# Mutations in a minibinder against a BolA family regulator

The target is a BolA family transcriptional regulator from Robiginitomaculaceae.

Target sequence: MGHIASLIKEKLEANFSPSHLEIIDQSHQHAHHAGAKAHAEQHGHAPGSGESHFHVIIVSEKFKGQGLLARHRAVMDVLADVMDGHVHALSLDAKAP

Starting binder sequence: QHPVAQMTEEVPSRRAADALIRQLRRELRRDLPPQFYFEVRRRRGRDSRGRPVWVVIVSIYRN

Structure prediction before any mutation:
Amino acid sequence: MGHIASLIKEKLEANFSPSHLEIIDQSHQHAHHAGAKAHAEQHGHAPGSGESHFHVIIVSEKFKGQGLLARHRAVMDVLADVMDGHVHALSLDAKAP
Amino acid sequence: QHPVAQMTEEVPSRRAADALIRQLRRELRRDLPPQFYFEVRRRRGRDSRGRPVWVVIVSIYRN
């Protein structure tokens, strides 16, 4: 697990106590996109260096009673500092049990 | 075209999907910063038990 994925894991575990958490690095699927290349160069990373695109599956009791956008906002608020640099896309499946 | 964020929600009926889409469009039009745009759609799907559901999908794109 890379450094950024470890930070995502730590933050999501601490804030949501999830019953299921899966963090999938999808950077190789997007390494040739102009956005990924520009983002990596802007932040001092080589194009295709990994950890730029993630898919997250998270199941937590704390999502009960929250709508889709509220759950997304809650996750993104927790990850704000992590998302500020190298990571440029997140796909999210956030569910209550 | 590659979204910077994508979110999904299972709902039990087409009517529920259409209602959720209307709500999501209102919220996104109000709250989404201008450097982004969105797409909201629905499709048929199946839940974890194999039962038919509708899936609402929100995709966020950078301008």

All structures and outcomes described here are computational predictions, judged at the binding interface, and none is measured.

## Step 1: T8P

With T8P, the binder's predicted affinity climbs. Thr8, in its first strand, only grazes the target's Leu68, Leu92 and Asp93, whereas Pro8 rests against Asp93. Proline often disrupts strands, but here it may fix a useful backbone shape. The variant becomes the template, the design on which further mutations are made.

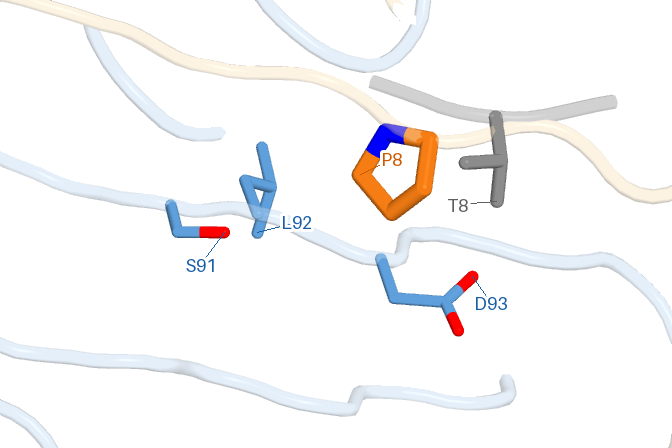
T8P beside the target's Ser91, Leu92 and Asp93, with the old side chain gray, the new one orange and target residues blue. The close-ups each come from a single predicted structure, whose polar contacts are dashed; the description keeps to bonds found in a majority of the models.

## Step 2: H2R

Modelled binding strength for H2R is lower than for the template. The binder's His2, in a loop, hydrogen-bonds to the target's His30 and lies against both His30 and His33. Arg2 bonds to the His30 backbone instead and loses His33, suggesting that a compact ring fits these histidines better.

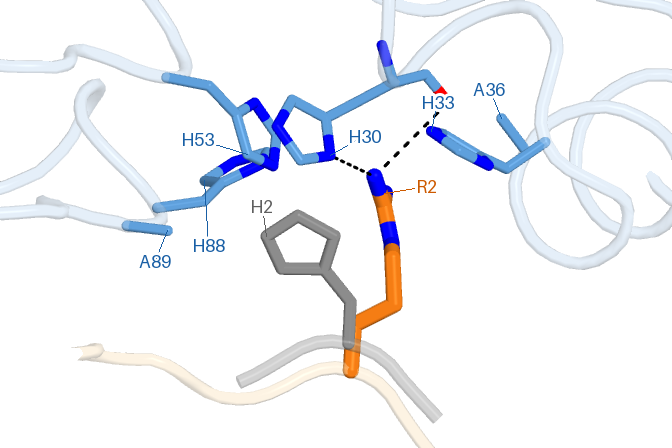
H2R with the target's His30, His33 and His53.

## Step 3: H2M

The computed outcome of H2M is a loss of target engagement. Met2 still touches the target's His30, but the hydrogen bond and the His33 contact are gone. Nonpolar contact alone appears unable to replace histidine's contribution.

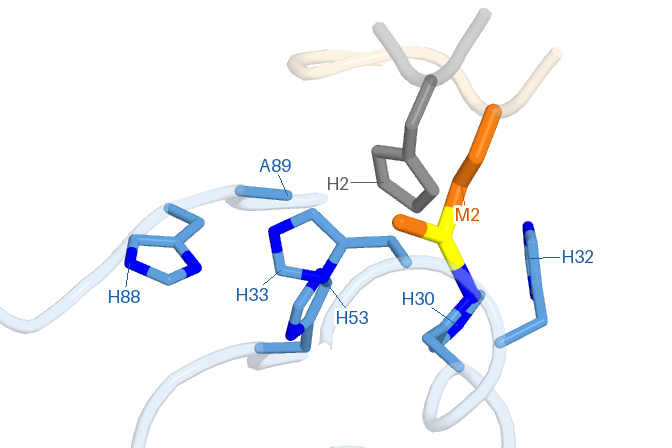
H2M near the target's His30, His32 and His33.

## Step 4: Q6S

Where Q6S is made, predicted affinity is preserved. Either residue, in the binder's first strand, forms backbone hydrogen bonds with the target's Leu90 and Leu92 and contacts Ser91. This strand pairing uses main-chain atoms, which probably explains the tolerance. The template keeps Gln6.

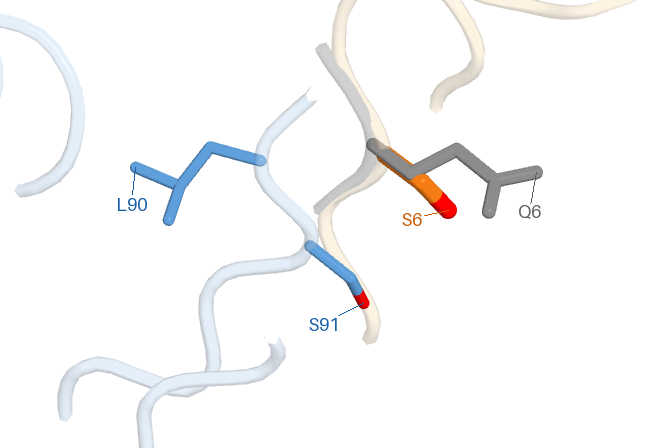
Q6S alongside the target's Leu90 and Ser91.

## Step 5: V4Q

The V4Q variant is expected to bind more weakly than the template. Gln4 retains the first strand's backbone pairing with the target's Leu90 and adds a hydrogen bond to the backbone of its His88. That bond may not repay the loss of valine, whose β-branched shape favors strands.

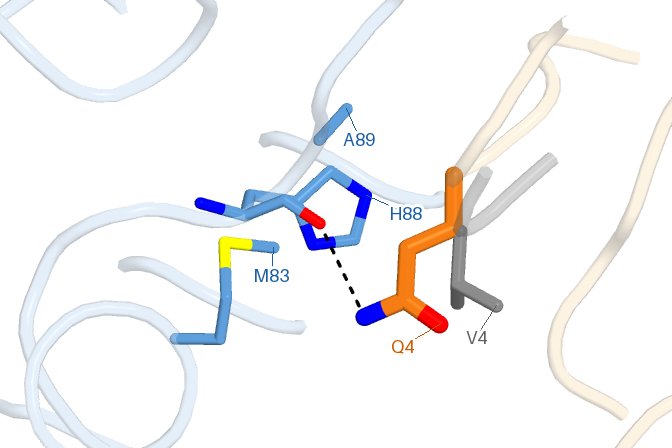
V4Q with the target's Met83, His88 and Ala89.

## Step 6: V4L

For V4L, the prediction is reduced engagement. Leu4 makes the same backbone bond to the target's Leu90 as Val4, so the contacts do not explain the decline. Leucine and glutamine both lack β-branching, which points to strand preference as a possible cause.

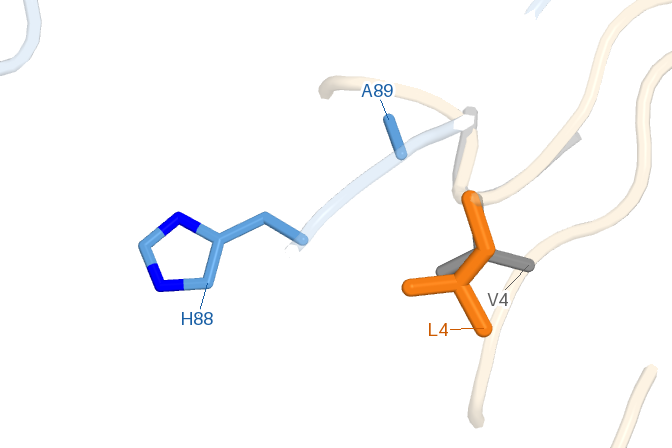
V4L next to the target's His88 and Ala89.

## Step 7: E27H

With E27H, computed affinity falls sharply. Glu27, in the binder's helix, leans on the target's Leu69, while the histidine variant cannot be placed reliably on the target. Glutamate's charge or its greater helix propensity may matter.

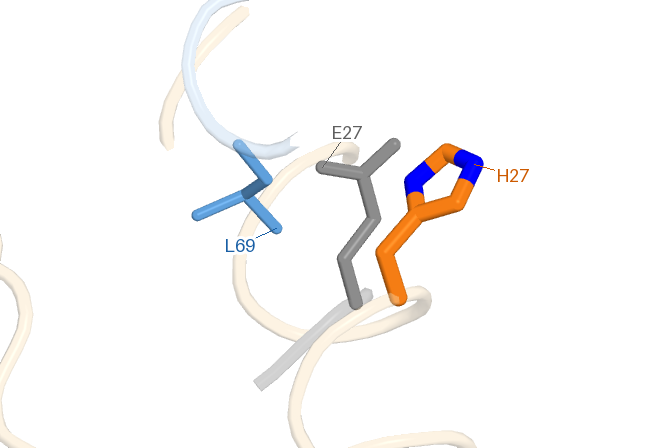
E27H and the target's Leu69.

## Step 8: M7E

Predicted binding for M7E is far weaker than for the template. Met7 reaches from the binder's first strand to Leu68, Leu69 and His72 on a target helix. The variant has no dependable bound arrangement, plausibly because burying a carboxylate against this largely nonpolar patch is costly.

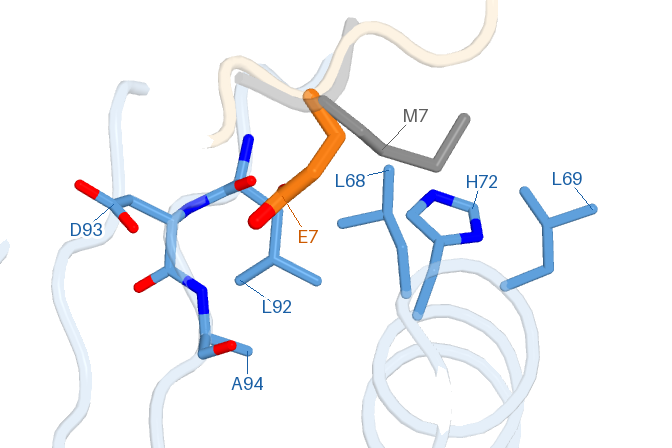
M7E laid onto the template's pose, with the target's Leu68, Leu69 and His72.

## Step 9: A5Y

The modelled outcome of A5Y is improved engagement. Ala5, in the first strand, scarcely reaches the target's His72 and Leu90. Tyr5 settles against the target's His72 and Met76, its broad ring apparently covering surface that a methyl group leaves open. A5Y joins T8P in the template.

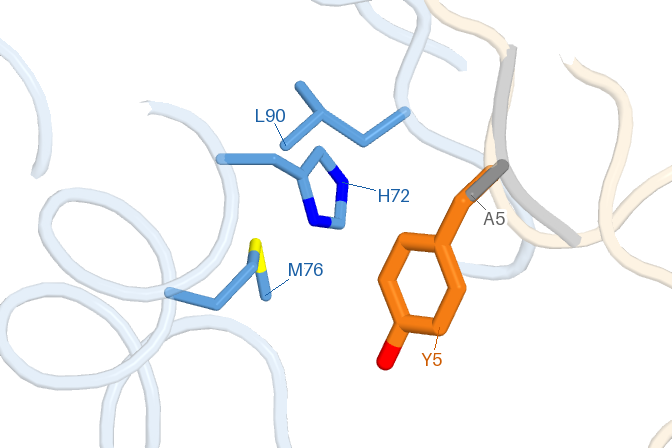
A5Y with the target's His72, Met76 and Leu90.

## Step 10: L28M

Where L28M is made, predicted affinity drops steeply. Leu28 of the binder's helix contacts the target's Leu69, and with methionine the binding geometry becomes uncertain. Both side chains are hydrophobic, so leucine's branched shape may be what counts.

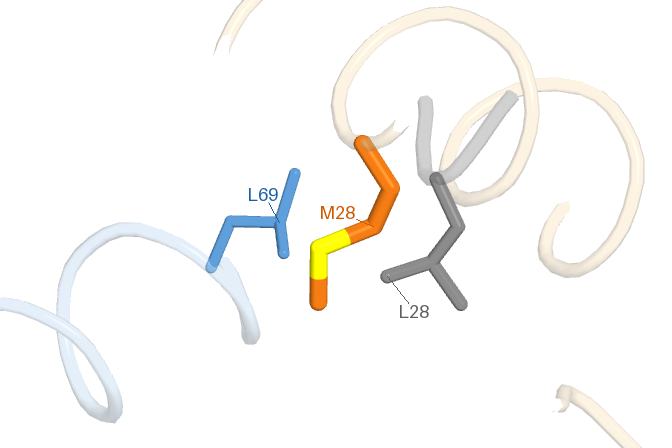
L28M beside the target's Leu69.

## Step 11: V40I

Computed binding strength for V40I is higher than for the template. Neither residue, in the binder's second strand, makes lasting contact with the target, so the interface offers no direct explanation. The extra carbon may improve packing within the binder. The template now carries T8P+A5Y+V40I.

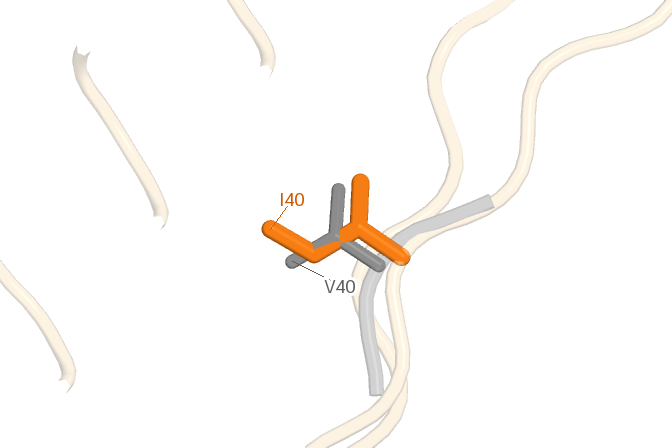
V40I, with no target residue near enough to be drawn.

## Step 12: V58E

V58E brings a large predicted loss of engagement. Val58, in the third strand, only brushes the target's Leu68, yet the variant yields no trustworthy complex. A charge here may disturb the binder's own packing or sit poorly near that leucine.

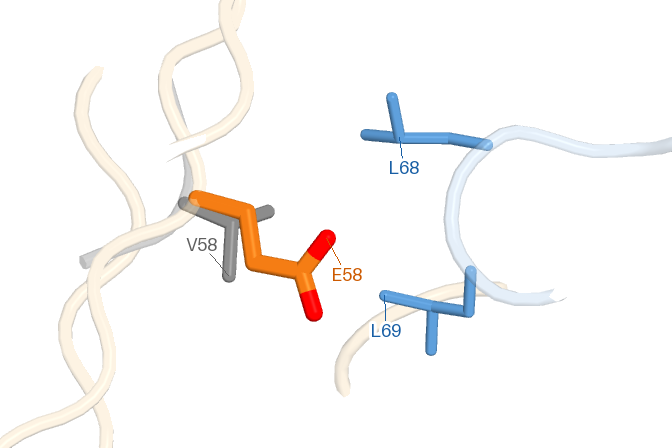
V58E laid onto the template's pose, with the target's Leu68 and Leu69.

## Step 13: E27R

With E27R, modelled affinity declines. Arg27 lies against the target's Leu69 just as Glu27 does, so the contacts leave the loss unexplained. Arginine's flexible stem may imitate glutamate better than histidine's ring does, while neither replacement supplies the negative charge.

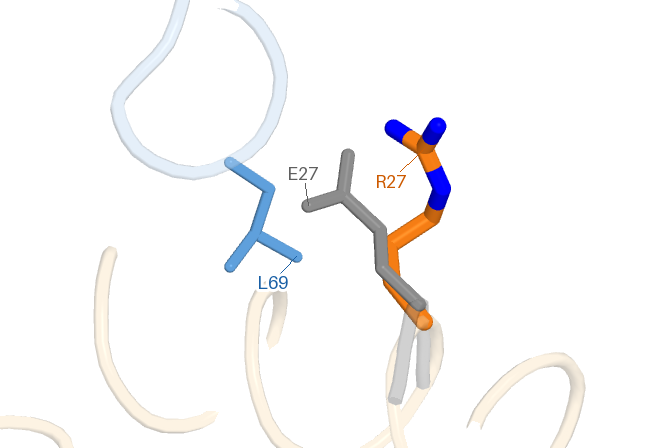
E27R near the target's Leu69.

## Step 14: E10W

The E10W variant is predicted to bind much more weakly than the template. Glu10, in the first strand, has only marginal contact with the target's Lys95, and the tryptophan variant's placement is unresolved. The bulky ring may be hard to accommodate, or a loose charge attraction may be lost.

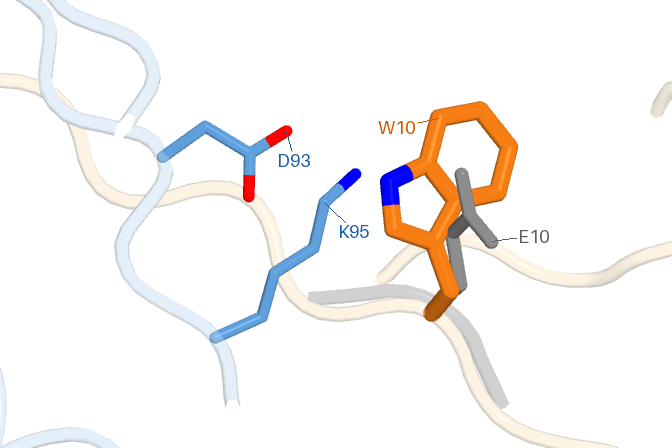
E10W with the target's Asp93 and Lys95.

## Step 15: P8R

The computed result of P8R is a severe loss of engagement. Where Pro8 simply rests on the target's Asp93, Arg8 forms a salt bridge with it and a backbone bond with the target's Leu92. The binder's Glu10 also gains a salt bridge to the target's Lys95, but comes close to the like charge of Asp93.

Elsewhere, the binder's His2 loses its hydrogen bond to the target's His30, and its Met7 leaves the target's Leu68. The local gains seem to shift the strand at the expense of more valuable contacts.

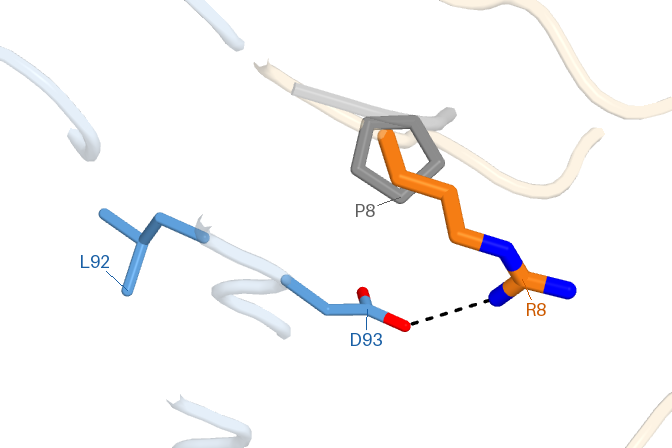
P8R beside the target's Leu92 and Asp93.

## Step 16: R15A

Where R15A is made, expected affinity plunges. Neither Arg15 nor Ala15, in the binder's helix, touches the target consistently, so contacts cannot account for this. Arginine may support the binder's fold or its charge balance.

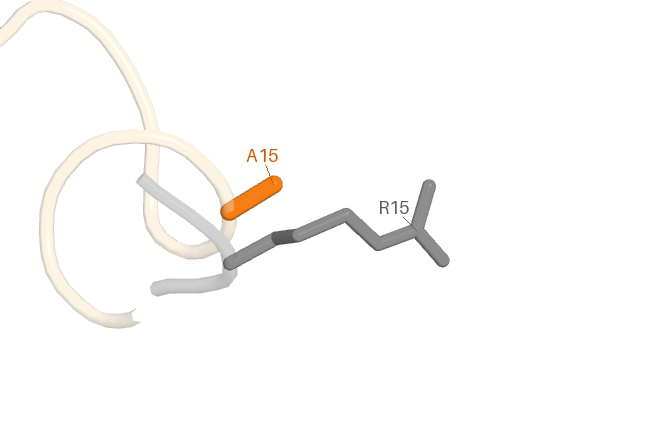
R15A, with no target residue within drawing range.

## Step 17: H2R

Predicted binding for H2R is far below that of the current template, in which His2 hydrogen-bonds to the target's His30 and nestles against His30 and His53. Arg2 keeps both kinds of contact with His30 but loses His53. A new contact between the binder's Tyr5 and the target's Leu90 does not compensate. As in step 2, arginine engages only one of two target histidines.

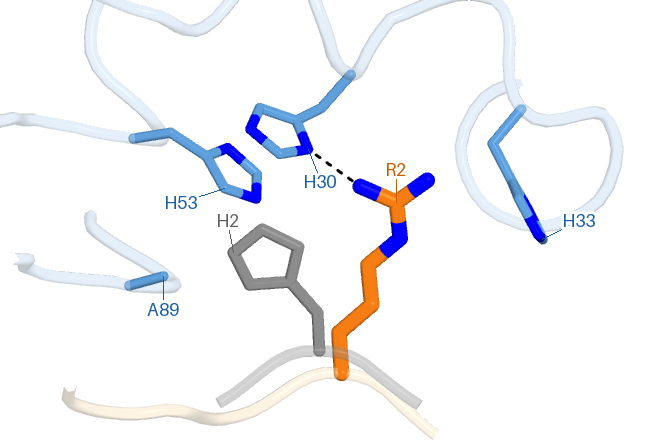
H2R among the target's His30, His33 and His53.

## Step 18: L24R

For L24R, the modelled outcome is a major loss of engagement. Leu24, in the binder's helix, meets the target's Leu68 and Leu69, and no reliable bound position emerges with arginine. As with M7E, a charge probably suits this leucine pair poorly.

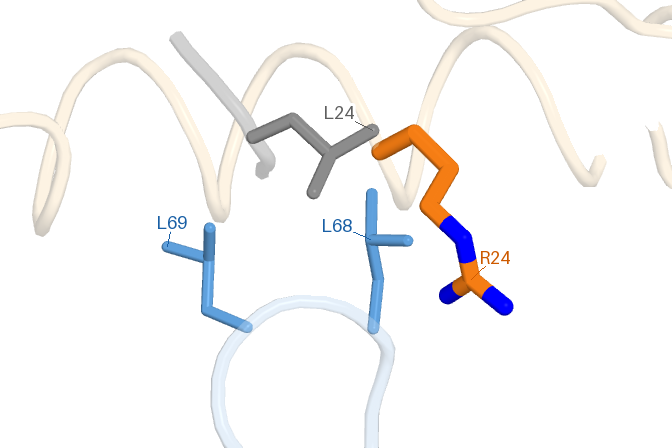
L24R with the target's Leu68 and Leu69.

## Step 19: H2F

With H2F, predicted affinity falls a long way. Phe2 stays against the target's His30 but lacks the hydrogen bond to it and the contact with His53. An aromatic ring without histidine's polar nitrogens seems insufficient.

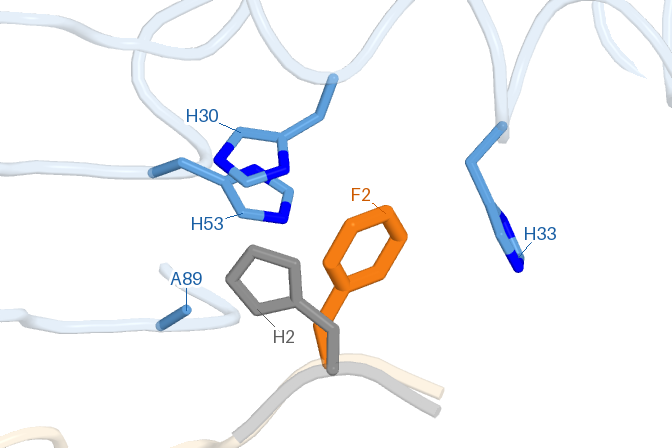
H2F near the target's His30, His33 and His53.

## The resulting design: A5Y+T8P+V40I

The best design carries A5Y+T8P+V40I. It is predicted to bind far better than the starting binder, and its interface is modelled with confidence.

Final binder sequence: QHPVYQMPEEVPSRRAADALIRQLRRELRRDLPPQFYFEIRRRRGRDSRGRPVWVVIVSIYRN

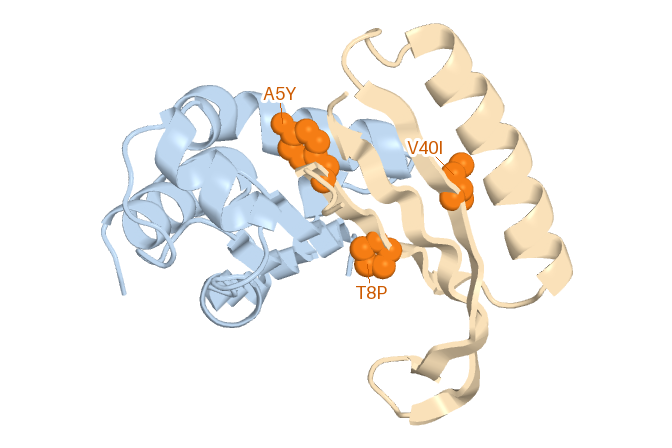
The whole complex, with the target pale blue, the binder pale orange and the side chains of A5Y+T8P+V40I as orange spheres.

## What this target wants from a binder

The predictions favor a binder strand that pairs, through the backbone at positions 4 and 6, with the target's Leu90 and Leu92. Valine is preferred at position 4, while position 6 accepts glutamine or serine. Tyrosine at 5 reaches the target's His72 and Met76, and proline at 8 rests on its Asp93. At position 2, histidine is the only residue tried that both hydrogen-bonds to the target's His30 and touches a second histidine.

They also favor nonpolar cover for the target's Leu68 and Leu69, supplied by the binder's Met7, Leu24 and Leu28, with Glu27 alongside. The binder's Glu9, never varied, contacts the same patch and forms a salt bridge with the target's Arg71. With little or no target contact, the binder's Ile40, Arg15, Val58 and Glu10 are each preferred to the one alternative tried.

The models disfavor glutamate at binder positions 7 and 58, arginine at 24, histidine or arginine at 27, tryptophan at 10 and even the conservative methionine at 28. Added hydrogen bonds or salt bridges, as in V4Q and P8R, are no guarantee of stronger predicted binding.